The target is a bacterial YlxR domain-containing protein.

Target sequence: MTQETGARQRRKGPRPKHVPMRTCVVCRTKDAKRTFVRIVRTPQGTVEIDPTGKKNGRGAYLCTRFACWERAASGPALDRALRVEVTEEARQALRHYADVHFRRDDEGASH

Starting binder sequence: SMYFKTIEEVLDYLYELLDEIKSGKMSDWNEIEDEFEFVKNQIELFGSKEAMREFEEIFDRVFEAYRKAVKQGVPISEVLQ

Predicted starting complex, target first:
Amino acid sequence: MTQETGARQRRKGPRPKHVPMRTCVVCRTKDAKRTFVRIVRTPQGTVEIDPTGKKNGRGAYLCTRFACWERAASGPALDRALRVEVTEEARQALRHYADVHFRRDDEGASH
Amino acid sequence: SMYFKTIEEVLDYLYELLDEIKSGKMSDWNEIEDEFEFVKNQIELFGSKEAMREFEEIFDRVFEAYRKAVKQGVPISEVLQ
């Protein structure tokens, strides 16, 4: 906080209990944090996939839908959320992770 | 869900978080990020552009202090003013 000298009322008592929530940067679904995969901008400025949520840094979150990962890898959602240019190396890591962990949305054409 | 009746209560909560970080009562980055996301979601419910701008400025300041603290190997409370 900047040391503002406003007349803001200070709260007393315990903080409200809440479940940590996040929003998918692509589809904007809101849900409990643990249902998403975290993408982190580390304090060193690298963009990394953080499945355990243990890496320090600024987080952006993706749900488990393959299409959201494709859009994240090809579009500006992560760049905007993390305030960094996402490198091609990081974009390729996102595509690879989605290929390994999630079902493709276009598989509905069952043969 | 709404946890506050007014945007002023949300901002009061935000400044309490900032004070806890400055004093070292809250030092875990995962907890800090969770609490800041909670505040952001509450501001979104009220739709105040001014409060959102204030929130973003404060969070940017906290994140930059965090980056310095990690680089120096010290608690964030030693860096954040």

All structures and binding effects described here are computed predictions, not measurements.

## Mutant 1: E35M

What happens when E35, in the binder's second helix, becomes methionine?

Result: The mutant is a far poorer predicted binder than the starting design, which is retained. E35 hydrogen-bonds to target H18, and with methionine the complex cannot be modelled with confidence. The polar contact probably helps to position the binder.

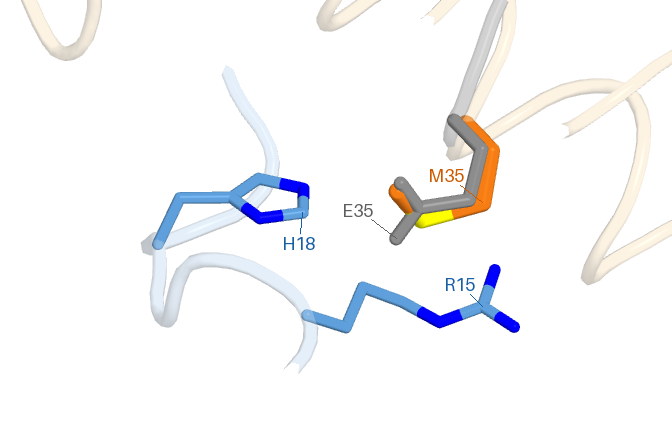
E35M, with the old side chain in gray, the new one in orange and target R15 and H18 in blue. Dashes in these pictures mark polar contacts in a single prediction; the discussion ignores those that don't recur across predictions.

## Mutant 2: N30H

How does the starting design respond to N30H, earlier in the same helix?

Result: It becomes a better predicted binder, and N30H is carried forward. The asparagine only grazes target K33 and G53. Histidine rests against target K54 and hydrogen-bonds to its backbone and to target N56. The larger polar ring seems to reach a loop that asparagine leaves mostly unused.

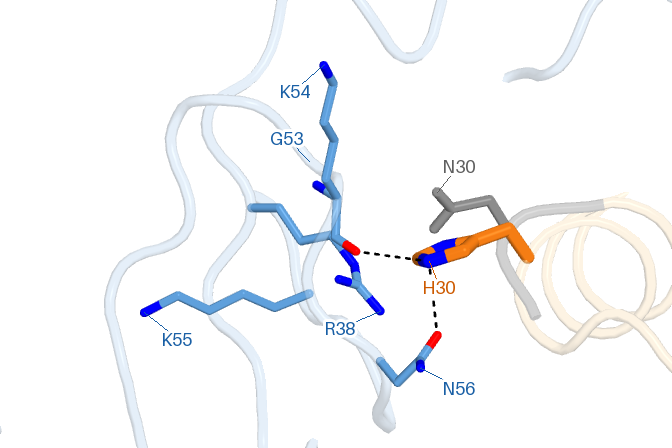
N30H beside target R38 and residues G53 to N56.

## Mutant 3: F38Y and E44K

What comes of pairing F38Y with E44K, both in helix 2?

Result: Predicted binding is much poorer than for the best design so far, so both are dropped. Y38 keeps phenylalanine's contact with target H18 and adds P20, while K44 gives up glutamate's salt bridges to target R28 and K30. The binder also shifts position. Lysine may be repelled by that basic patch, but the effects of the substitutions cannot be separated.

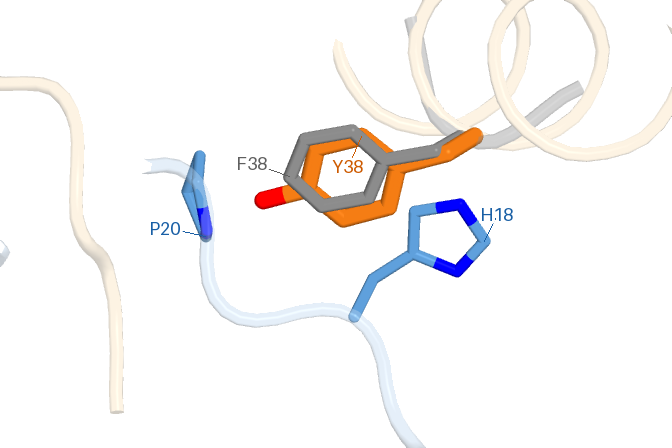
F38Y near target H18 and P20, with the old binder laid onto the new pose.

## Mutant 4: Y66Q

Does it matter if Y66, in helix 3, becomes glutamine?

Result: Y66Q gives a poorer predicted binder, and tyrosine stays. Its ring lies against target P43 and N56, which glutamine hardly reaches. Binder W29 and H30 also lose contacts with target N56, suggesting that the ring helps seat this part of the interface.

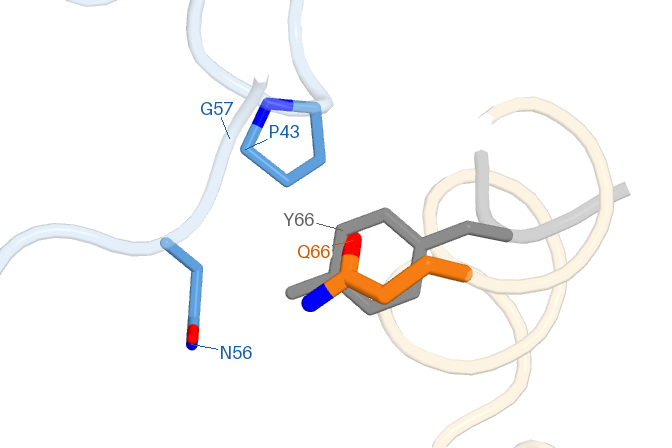
Y66Q with target P43, N56 and G57.

## Mutant 5: F38Y and D60K

What if F38Y comes with D60K in helix 3?

Result: This pair is a far poorer predicted binder and is set aside. D60 forms salt bridges with target R58 and R83, whereas K60 finds no lasting partner. The binder adopts a different pose, with Y38 touching target R15 and P20 as well as H18. Charge repulsion is a plausible cause, although F38Y may contribute.

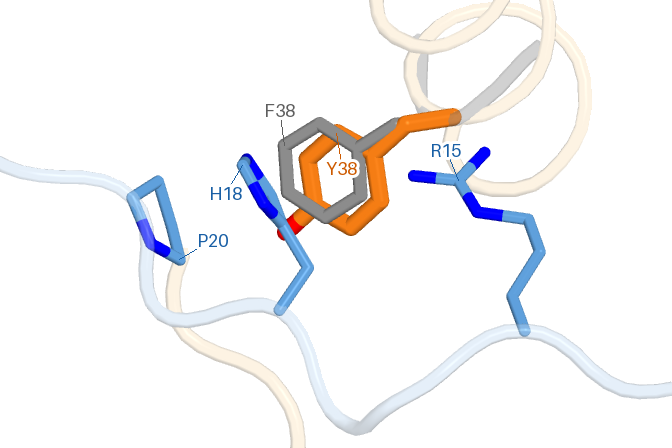
F38Y near target R15, H18 and P20, with the old binder superposed on the new pose.

## Mutant 6: N41G and F59D

How do N41G in helix 2 and F59D in helix 3 fare together?

Result: Predicted binding is about the same, and neither is kept. Glycine loses the hydrogen bond from N41 to target K30. At binder position 59, a ring lying against target R58 gives way to a salt bridge with it. A loss and a gain may cancel, or both may be small.

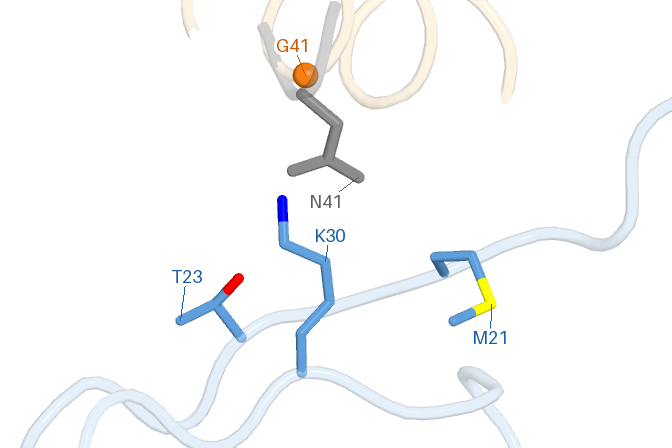
N41G with target M21, T23 and K30.

## Mutant 7: L17A

What does shortening L17 to alanine do in helix 1?

Result: The mutant is a comparable predicted binder, and leucine remains. Either side chain only brushes target R15, so there is probably little to lose. That arginine gains a hydrogen bond from binder Y13 and loses its salt bridge to binder E31.

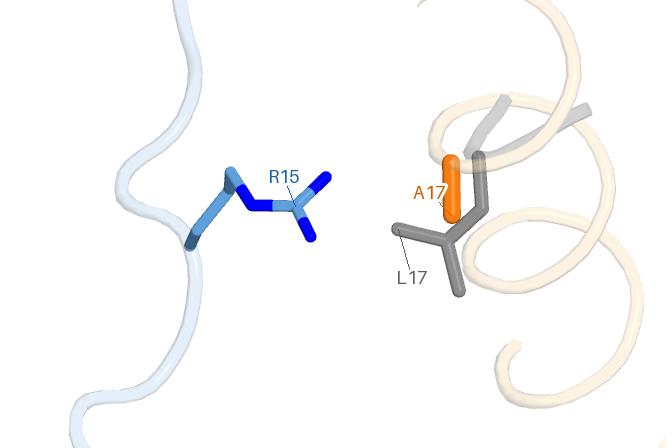
L17A beside target R15.

## Mutant 8: F63W

How does the interface take the larger ring of F63W in helix 3?

Result: F63W makes a better predicted binder and joins N30H in the best design so far. Both rings sit against target R41, G57 and R58. Since the partners are unchanged, the gain may come from tryptophan's broader face, which suits flat arginine groups and the exposed backbone at a glycine.

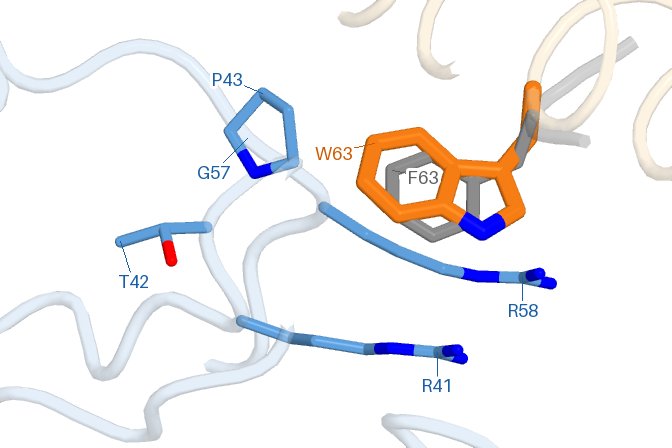
F63W among target R41, T42, P43, G57 and R58.

## Mutant 9: Y3S

What follows from Y3S, in the binder's N-terminal loop?

Result: Predicted binding is essentially unchanged, and Y3 stays. Tyrosine leans on target P16, while serine scarcely meets it. Binder F4 picks up a contact with that proline, which may compensate.

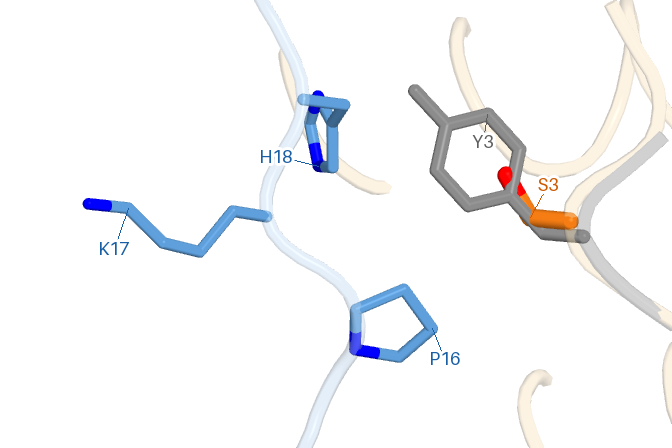
Y3S with target P16, K17 and H18.

## Mutant 10: F38E and Q81E

What is the effect of adding negative charge through F38E and the C-terminal Q81E?

Result: The mutant is a poorer predicted binder and goes no further. E38 still touches target H18, as F38 does, and neither residue at binder position 81 has a steady target partner. Binder Y13 loses contact with target R15 and P16, and binder E16 loses its salt bridge to target R11. Removing the ring is the likelier cause, though it is not tested alone.

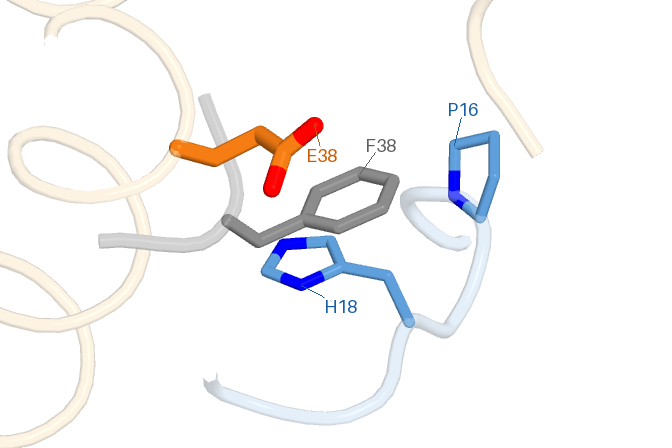
F38E beside target P16 and H18.

## Mutant 11: M2N and E37M

Where do M2N, in the N-terminal loop, and E37M, in helix 2, lead?

Result: Together they yield a better predicted binder, and both are carried forward. Binder position 2 has no stable target contact before or after. M37 lies along target R22, as E37 does without forming a salt bridge. Binder E33 regains bonds to target R22 and Y61, and binder E56 to target R83. Methionine may suit the nonpolar stem of R22 while leaving its charge to E33, but neither substitution is tested alone.

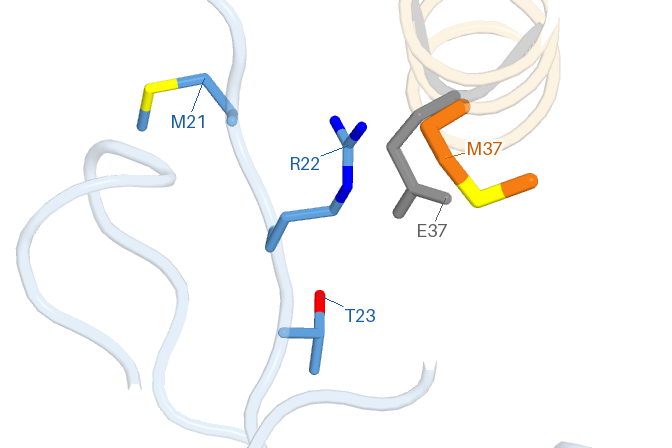
E37M with target M21, R22 and T23.

## Mutant 12: H30N and R67M

What happens if H30N restores the original asparagine while R67M changes helix 3?

Result: A far poorer predicted binder emerges, and both are rejected. The hydrogen bonds from H30 to the target's K54 backbone and N56 disappear, leaving N30 in faint contact with target K33 and G53. M67 touches target P43 and removes a positive charge near target R41. Mutant 2 points to the loss of histidine as a likely cause, though M67 may share in it.

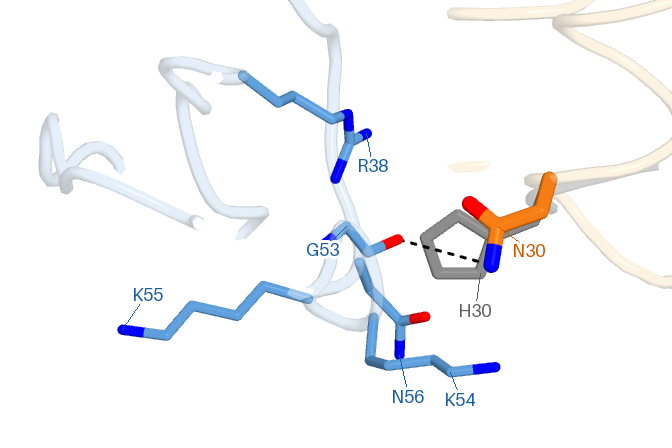
H30N near target R38 and residues G53 to N56.

## Mutant 13: Y66K

How does lysine compare with tyrosine in the substitution Y66K?

Result: The lysine version is a much poorer predicted binder, so Y66 remains. K66 still touches target N56 but lacks tyrosine's hydrogen bond to it and its contact with target P43. As with Y66Q, binder H30 loses its bond to N56. Both mutants suggest that the ring matters, and positive charge may cost more on this basic target.

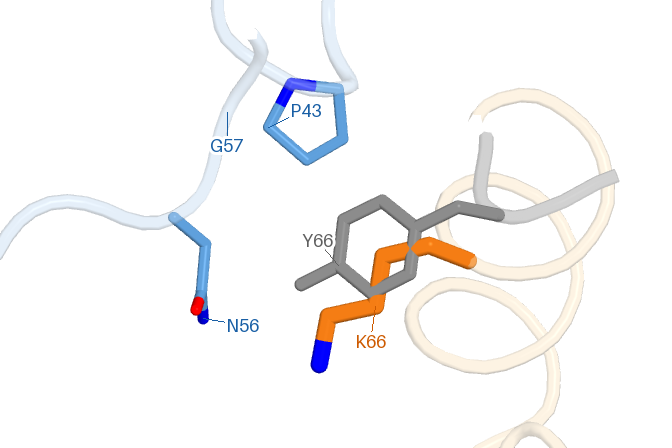
Y66K with target P43, N56 and G57.

## Mutant 14: E33D

What does E33D, which keeps the charge but shortens the side chain, do in helix 2?

Result: Predicted binding is far poorer, and glutamate is retained. E33 forms salt bridges with target R22 and R38 and hydrogen-bonds to the target's Y61 and G59 backbone. Of these, aspartate keeps only the bridge to R38. The site appears to need reach as well as charge.

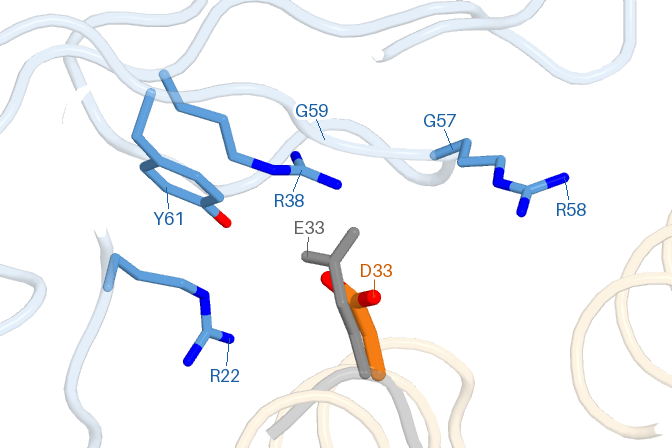
E33D among target R22, R38, G59 and Y61.

## Mutant 15: D34E

And what of lengthening the neighbouring acid with D34E?

Result: This is an equivalent predicted binder, and D34 stays. Both acids touch target P20 and pair with target R22 and K33, so either length seems to fit. Binder E33 loses its bonds to target R22 and Y61 here too, which suggests that those losses alone do not explain E33D.

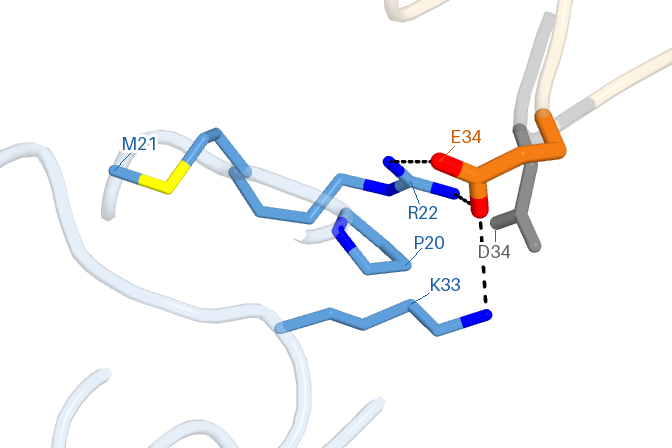
D34E with target P20, M21, R22 and K33.

## Mutant 16: R67A

Does trimming R67 to alanine in helix 3 make a difference?

Result: The mutant is level with the best design so far in predicted binding and is not adopted. Alanine removes the like charge near target R41 and touches target P43, while binder W63 gains contact with target T42 and P43. These changes look favorable, so the contacts do not explain the flat outcome.

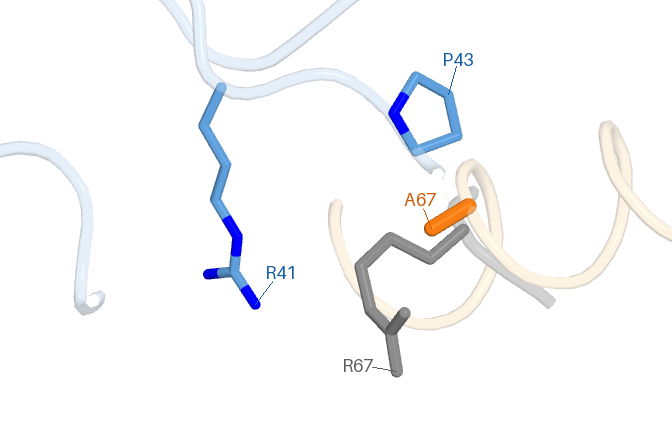
R67A beside target R41 and P43.

## Mutant 17: N41H and R67A

What if R67A is combined with N41H in helix 2?

Result: Predicted binding again holds steady, and neither is kept. N41 only skims target M21, T23 and K30, whereas histidine lies against M21 and R22 and hydrogen-bonds to T23. A67 again trades the charge near target R41 for contact with P43, but binder Y66 loses its own contact with that proline. New contacts need not add up to a predicted gain.

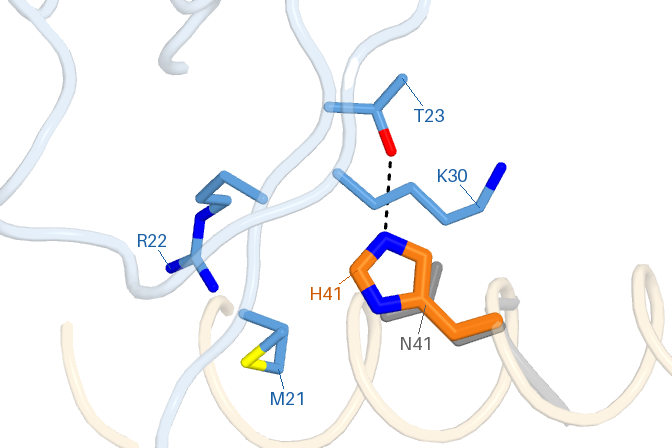
N41H with target M21, R22, T23 and K30.

## Mutant 18: F59L

How does the design fare with F59L in helix 3?

Result: Leucine makes it a poorer predicted binder, so F59 stays. Both side chains rest against target R58. An aromatic face can attract arginine's positive charge, as can the aspartate in mutant 6, while leucine offers only nonpolar contact. That may be the difference, although F59D is seen only alongside N41G.

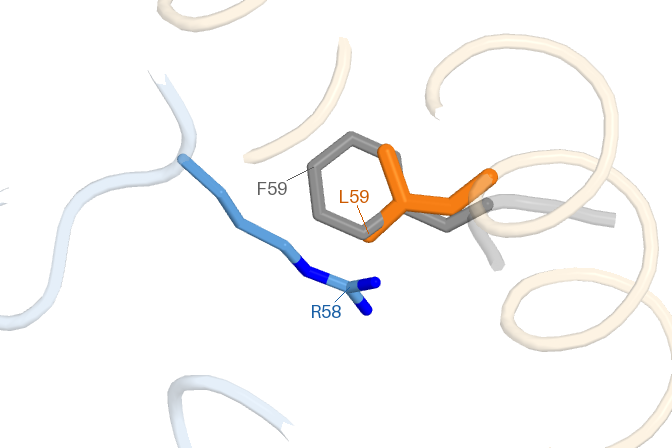
F59L beside target R58.

## The final design

The best design overall carries M2N, N30H, E37M and F63W. It is a far better predicted binder than the starting design, and its interface is modelled with confidence.

Final binder sequence: SNYFKTIEEVLDYLYELLDEIKSGKMSDWHEIEDEFMFVKNQIELFGSKEAMREFEEIFDRVWEAYRKAVKQGVPISEVLQ

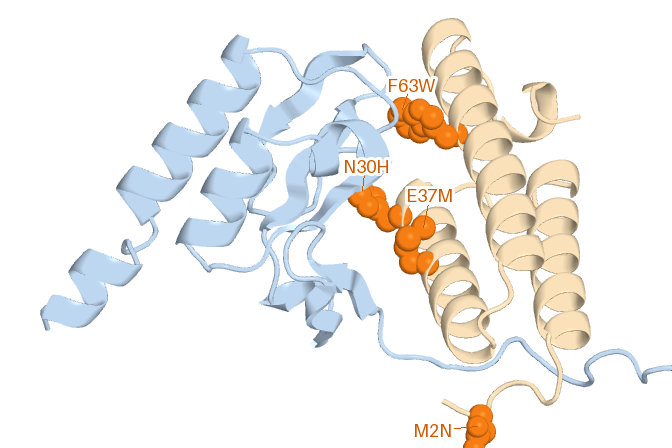
The whole final complex, with the target in pale blue, the binder in pale orange and side chains that differ from the start as orange spheres.

## What this target wants

The predictions favor a binder that meets this arginine-rich surface with well-placed acids and aromatic rings. In binder helix 2, they favor histidine at 30 for the target's K54 backbone and N56, the full length of glutamate at 33, and glutamate at 35 for target H18. Either acid serves at 34. Methionine at 37 is favored in company with M2N, and phenylalanine at 38 is the safer choice, though its replacements appear only in paired substitutions.

In binder helix 3, the preferred rings are phenylalanine at 59 against target R58, tryptophan at 63 against target R41, G57 and R58, and tyrosine at 66 against target P43 and N56. Helix 1 adds Y13 and the acids D12, E16 and E20 along the target's basic N-terminal stretch, although no mutant tests them. Binder positions 3, 17, 41 and 67 appear tolerant of the substitutions tried.

The predictions argue against shortening E33, making E35 nonpolar, returning H30 to asparagine, removing the ring of Y66 or putting leucine at 59. They also warn against lysine facing the target: every mutant that places it at binder position 44, 60 or 66, alone or with another substitution, is a far poorer predicted binder.